A serine on a helix, flanked by a patch of nonpolar side chains, lay at the heart of this site on phosphoribosyl-dephospho-CoA transferase from Oxalobacteraceae. The binder was a 124-residue nanobody (VHH), numbered here sequentially along the chain. All structures were computed, and the effect of each mutation was inferred from a prediction of the interface, not measured.

Target sequence: MSSVERHALVWLNDAGWSAAIAAARPEHQAALGQWQREDWPAVARRLDADAAPDEVCLGLPLPPDAHGTKVRIALRACATHIARTSDAIELKSALPAAGAWREHLATLCDEAPGLRVFGSLAMQALTGLRYVSPASDIDVLFRPASSQQLSEVVTRLVRNVEHLPLDGEIVFPGGAAVSWKEWRIATTHPAKVMVKELRTVRLADAASLLATLEEQ

Starting nanobody: QVQLQESGGGLVQTGGSLRLSCKASGRTFDLLNTAWSRQAPGKQREFVASIWWDGSITYYSGSVKGRFTVSRDNAKETVYLQMNDLKPEDSAVYYCAAGEGGLGRKSVSRASYWGRGTQVTVSS

In the starting model, the nanobody's CDR2 gathered around that serine, Ser93, while CDR3 reached the target's Glu38, Asp39, Pro96 and Arg102. Each variant was made from, and compared with, the best design so far, called the template.

## Variant 1: Y59M

The binder's Tyr59, in CDR2, rested against Asp39 in a target loop. Y59M was predicted to be highly unfavorable for binding. The variant could not be placed reliably on the target, which suggested that a flexible methionine could not replace the aromatic ring in this background.

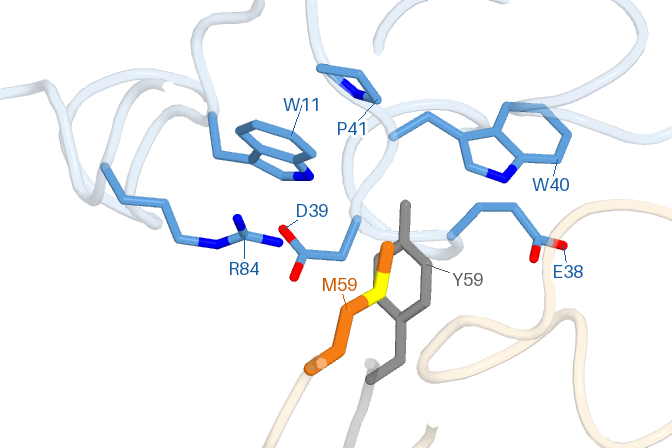
Y59M beside the target's Asp39 and Trp40, with the old side chain in gray, the new one in orange and target residues in blue. The close-ups each come from a single predicted structure, whose polar contacts are dashed; a bond that most other predictions lack is treated as absent in the text.

## Variant 2: Y59S

The same tyrosine, with its contact to the target's Asp39, was shortened to serine. With Y59S, the binder ranked far below the template in predicted binding. Again no convincing complex emerged. A hydroxyl on a short side chain was apparently no substitute, and the starting design remained the template.

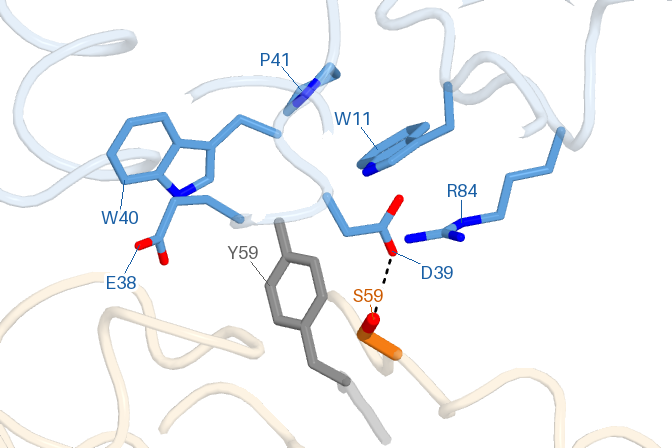
Y59S near the target's Glu38, Asp39 and Trp40.

## Variant 3: W52F

The binder's Trp52, also in CDR2, lay against the target's Ile89, Ser93, Ala125 and Leu126. In the W52F variant, the modelled interaction was strengthened, and this became the template.

Phe52 kept all of those partners except Ile89. Nearby, the binder's Ile57 gained contact with the target's Trp11 and Ile89, while the binder's Trp53 left Ser93 and moved its hydrogen bond to the backbone of the target's Lys92. The smaller ring may have let CDR2 settle more closely onto the nonpolar patch.

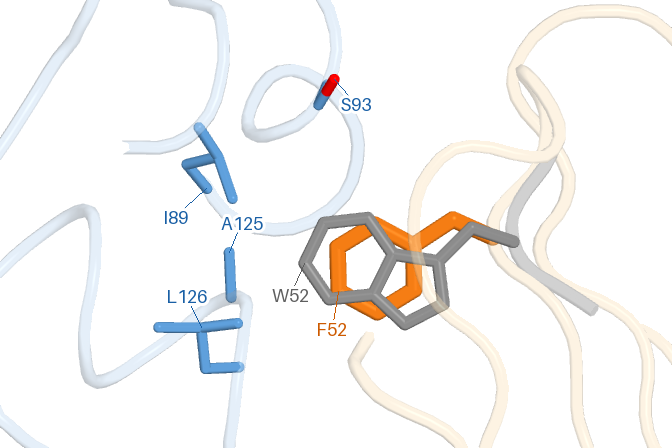
W52F among the target's Ile89, Ser93, Ala125 and Leu126.

## Variant 4: Y59M/G99S/R110Q

In the new template, Tyr59 touched the target's Asp39, Trp40 and Leu126 and hydrogen-bonded to the Leu126 backbone. Gly99 and Arg110, in CDR3, had no lasting contact with the target. The predicted effect of Y59M/G99S/R110Q was to strengthen binding, and all three mutations were carried forward.

Met59 stayed against Asp39 and Trp40 but lost Leu126, and neither Ser99 nor Gln110 engaged the target. These contacts did not explain the gain, and no single mutation could be credited. Since Y59M alone had fared badly in the starting design, tolerance of methionine probably depended on Phe52, the CDR3 changes, or both.

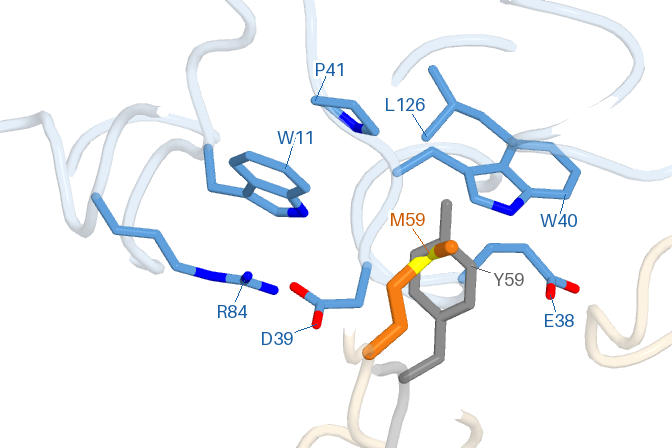
Y59M with the target's Asp39, Trp40 and Leu126.

## Variant 5: G104T

The binder's Gly104, in CDR3, only grazed the target's Glu38 and Thr127. With G104T introduced, predicted affinity held roughly steady, and the template was unchanged. Thr104 packed against the target's Trp40 and Thr127, but the binder's Leu31 and Trp53 lost their packing with the target's Arg102 and Lys92, respectively. Gains and losses may have cancelled.

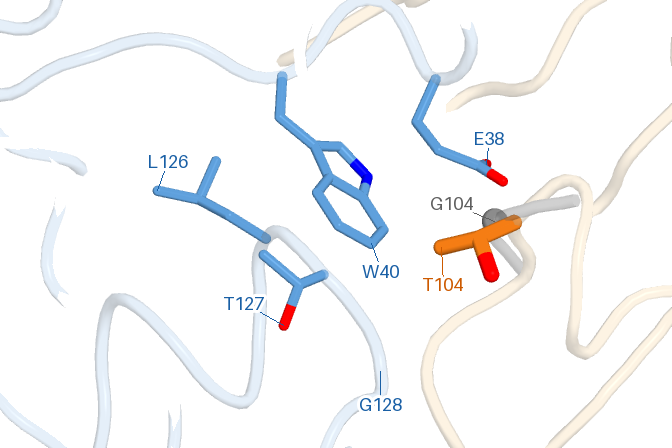
G104T near the target's Glu38, Trp40 and Thr127.

## Variant 6: D54V

The binder's Asp54, in CDR2, sat against the target's Ser93 and hydrogen-bonded to it. The D54V variant showed much poorer computed binding, with no dependable placement on the target. Valine's side chain cannot form hydrogen bonds, so it probably left the serine without an important polar partner.

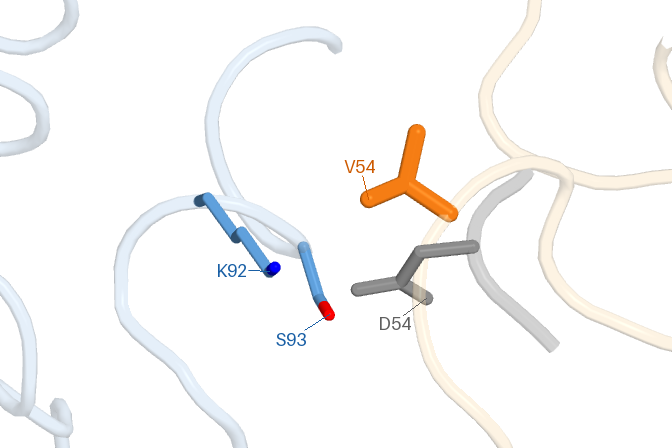
D54V beside the target's Lys92 and Ser93.

## Variant 7: E100P

The binder's Glu100, in CDR3, had formed a salt bridge with the target's Arg102 at the start, but by now merely brushed Pro96 and Ala97. E100P was predicted to be about neutral for binding and was not kept. Pro100 made no persistent contact, while the binder's Trp53 gained packing against the target's Ser93. The glutamate seemed to contribute little in this template.

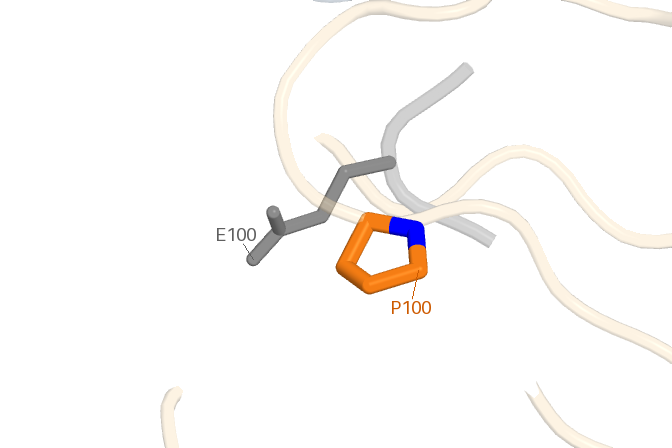
E100P, with no target residue close enough to be drawn.

## Variant 8: F52V

The template's Phe52 contacted the target's Ile89, Ser93, Ala125 and Leu126. With F52V, the binder was expected to rank below the template. Of those partners, Val52 reached only Ser93, and the binder's Leu31 also lost the target's Arg102. Though hydrophobic, valine was probably too short to span the patch.

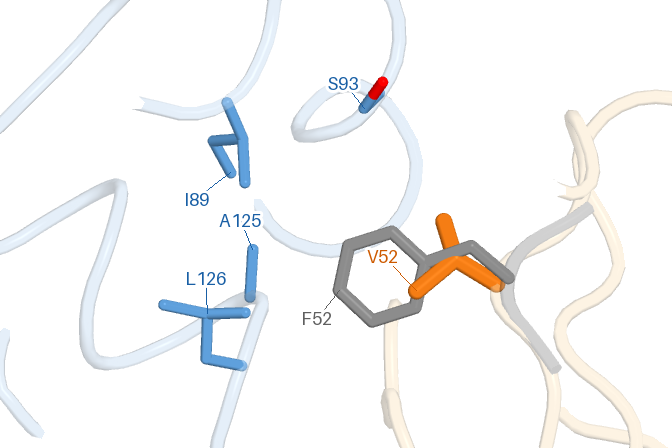
F52V facing the target's Ile89, Ser93, Ala125 and Leu126.

## Variant 9: N33D/D54N/T58M

The binder's Asn33, in CDR1, touched the target's Pro96, Asp54 hydrogen-bonded to Ser93, and Thr58 made a backbone hydrogen bond with Arg84 on a target strand. In the N33D/D54N/T58M variant, the predicted interaction was greatly weakened, and the binding arrangement became uncertain. Losing the carboxylate at position 54 or placing a charge against the proline could have contributed, but the mutations' effects could not be separated.

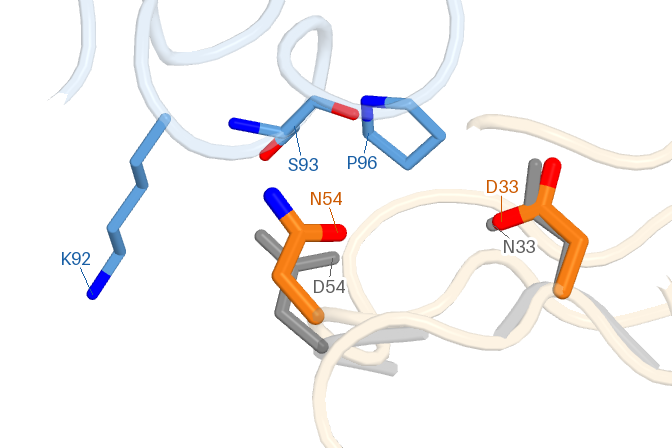
D54N and N33D, laid onto the earlier design's pose, near the target's Lys92, Ser93 and Pro96.

## Variant 10: I57G

The binder's Ile57, in CDR2, nestled against the target's Trp11, Ile89 and Leu126. What I57G did to modelled binding was weaken it sharply, leaving no trustworthy complex. Removing the side chain probably opened a gap in this hydrophobic cluster, and glycine may also have loosened CDR2.

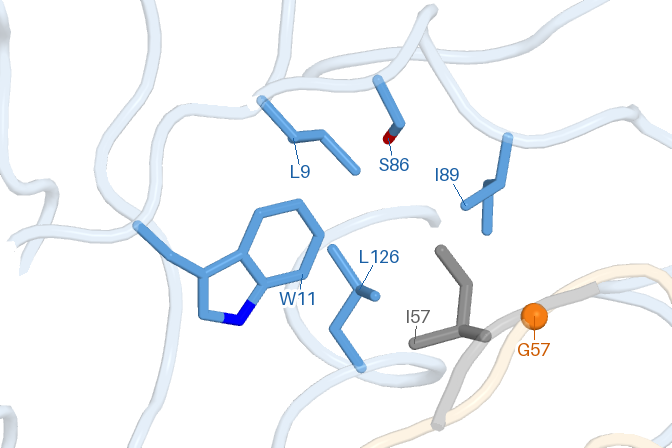
I57G near the target's Trp11, Ile89 and Leu126.

## Variant 11: F52R

Arginine replaced the binder's Phe52, which lay across the target's Ile89, Ser93, Ala125 and Leu126. With F52R introduced, predicted affinity fell steeply, and the nanobody found no well-defined position. Burying a charged group against a mostly nonpolar surface was the likely cost.

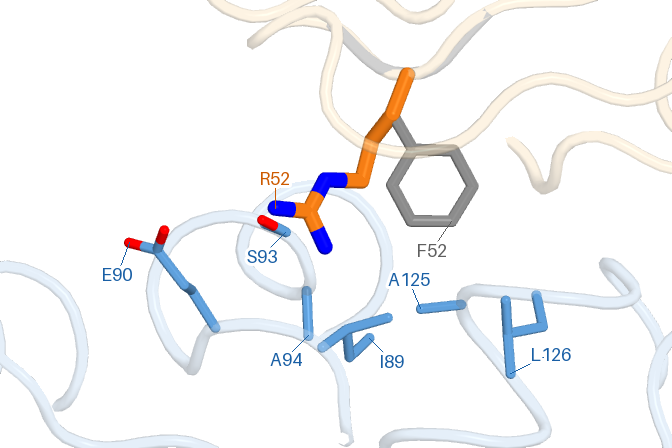
F52R, laid onto the earlier design's pose, among the target's Ile89, Ser93, Ala125 and Leu126.

## Variant 12: D54Q

Glutamine, longer and neutral but still polar, replaced Asp54, the binder's hydrogen-bond partner for the target's Ser93. The D54Q variant showed far poorer predicted binding. Gln54 lay against the target's Lys92 with no bond to the serine, and the binder's Ile57 lost the target's Leu126. Taken with D54V, this suggested that the position needed aspartate's short reach, its charge, or both.

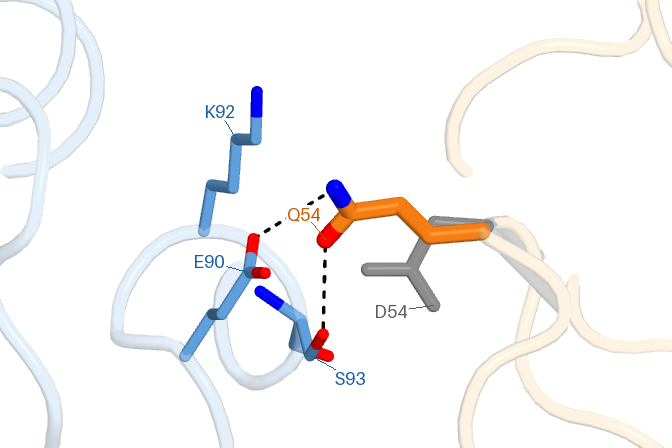
D54Q beside the target's Glu90, Lys92 and Ser93.

## Variant 13: T34S

The binder's Thr34, in CDR1, had no stable contact with the target. T34S was computed to be favorable for binding, and the variant became the template. Ser34 stayed clear of the target too, so contacts offered no explanation. Dropping a methyl group may have eased the packing beneath the binder's loops.

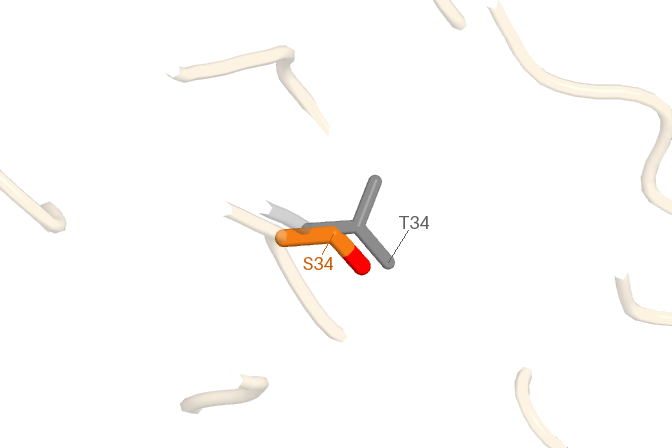
T34S, with no target residue near enough to be shown.

## Variant 14: F52V/G102E/K106G

The binder's Phe52 covered the target's Ile89, Ser93, Ala125 and Leu126. In CDR3, Gly102 skimmed the target's Ala125 and Gly128, and Lys106 made no consistent contact. With F52V/G102E/K106G, the binder ranked far below the template in modelled binding and could not be positioned with confidence. F52V alone had done less harm in the previous template, so the CDR3 changes probably added to the loss, perhaps by crowding a glutamate against the target.

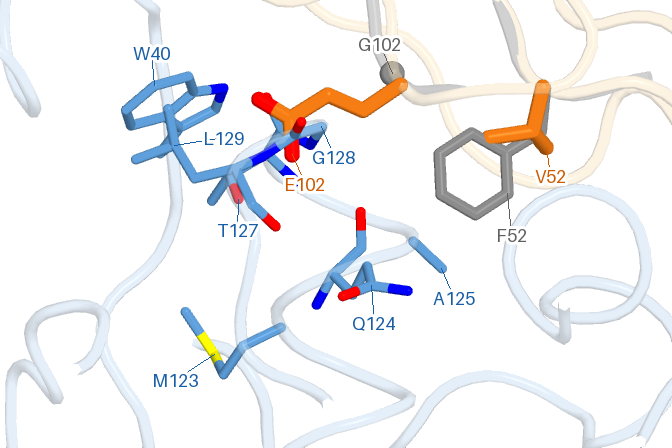
F52V and G102E, laid onto the earlier design's pose, near the target's Trp40, Ala125, Thr127 and Gly128.

## Variant 15: F52N/T58I/G104N

Here the binder's Phe52 sat on the same patch, Thr58 bonded through its backbone to the target's Arg84, and Gly104 lightly touched the target's Glu38 and Trp40. In the F52N/T58I/G104N variant, the computed interaction was severely weakened, and no reliable complex formed. A small polar residue at position 52 was a plausible cause, given the other substitutions there, though none of these mutations was tested alone.

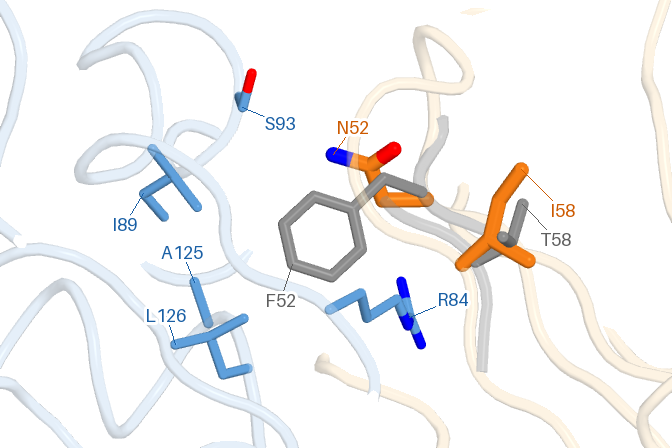
F52N and T58I, laid onto the earlier design's pose, near the target's Arg84, Ile89, Ser93 and Leu126.

## What the predictions favored

The best design was variant 13, which carried T34S/W52F/Y59M/G99S/R110Q. It had a confidently modelled interface and ranked far above the start in predicted binding.

Final nanobody: QVQLQESGGGLVQTGGSLRLSCKASGRTFDLLNSAWSRQAPGKQREFVASIFWDGSITMYSGSVKGRFTVSRDNAKETVYLQMNDLKPEDSAVYYCAASEGGLGRKSVSQASYWGRGTQVTVSS

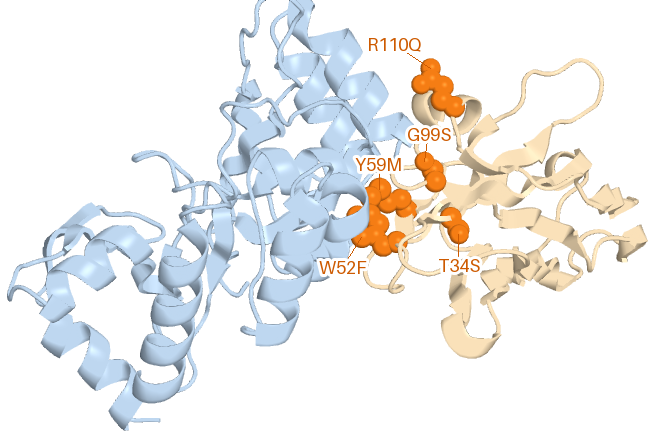
The final complex, with the target in pale blue, the binder in pale orange and side chains that differ from the start as orange spheres.

CDR2 carried the interface. On the target's nonpolar patch of Trp11, Ile89, Ala125 and Leu126, the predictions favored phenylalanine at binder position 52, ahead of both tryptophan and valine, with isoleucine alongside at 57. At the target's Ser93 they favored aspartate at 54. The binder's Trp53 and Ser56, never varied, added hydrogen bonds to the target's Lys92 backbone and Ser93, respectively.

Around this core, the binder's Leu31 and Asn33 met the target's Pro96, and the Thr58 backbone bonded to Arg84. The binder's Lys65 and Arg105 formed salt bridges with the target's Asp39 and Glu38, respectively, although Arg105 also lay near the like-charged Arg37. Binder position 59 appeared to need a sizeable side chain against Asp39, with methionine tolerated only in the altered background. Serine was preferred to threonine at 34, while positions 100 and 104 accepted the single mutations tried.

The predictions argued against a small or positively charged residue at binder position 52, replacing the aspartate at 54, and stripping away the hydrophobic side chain at 57.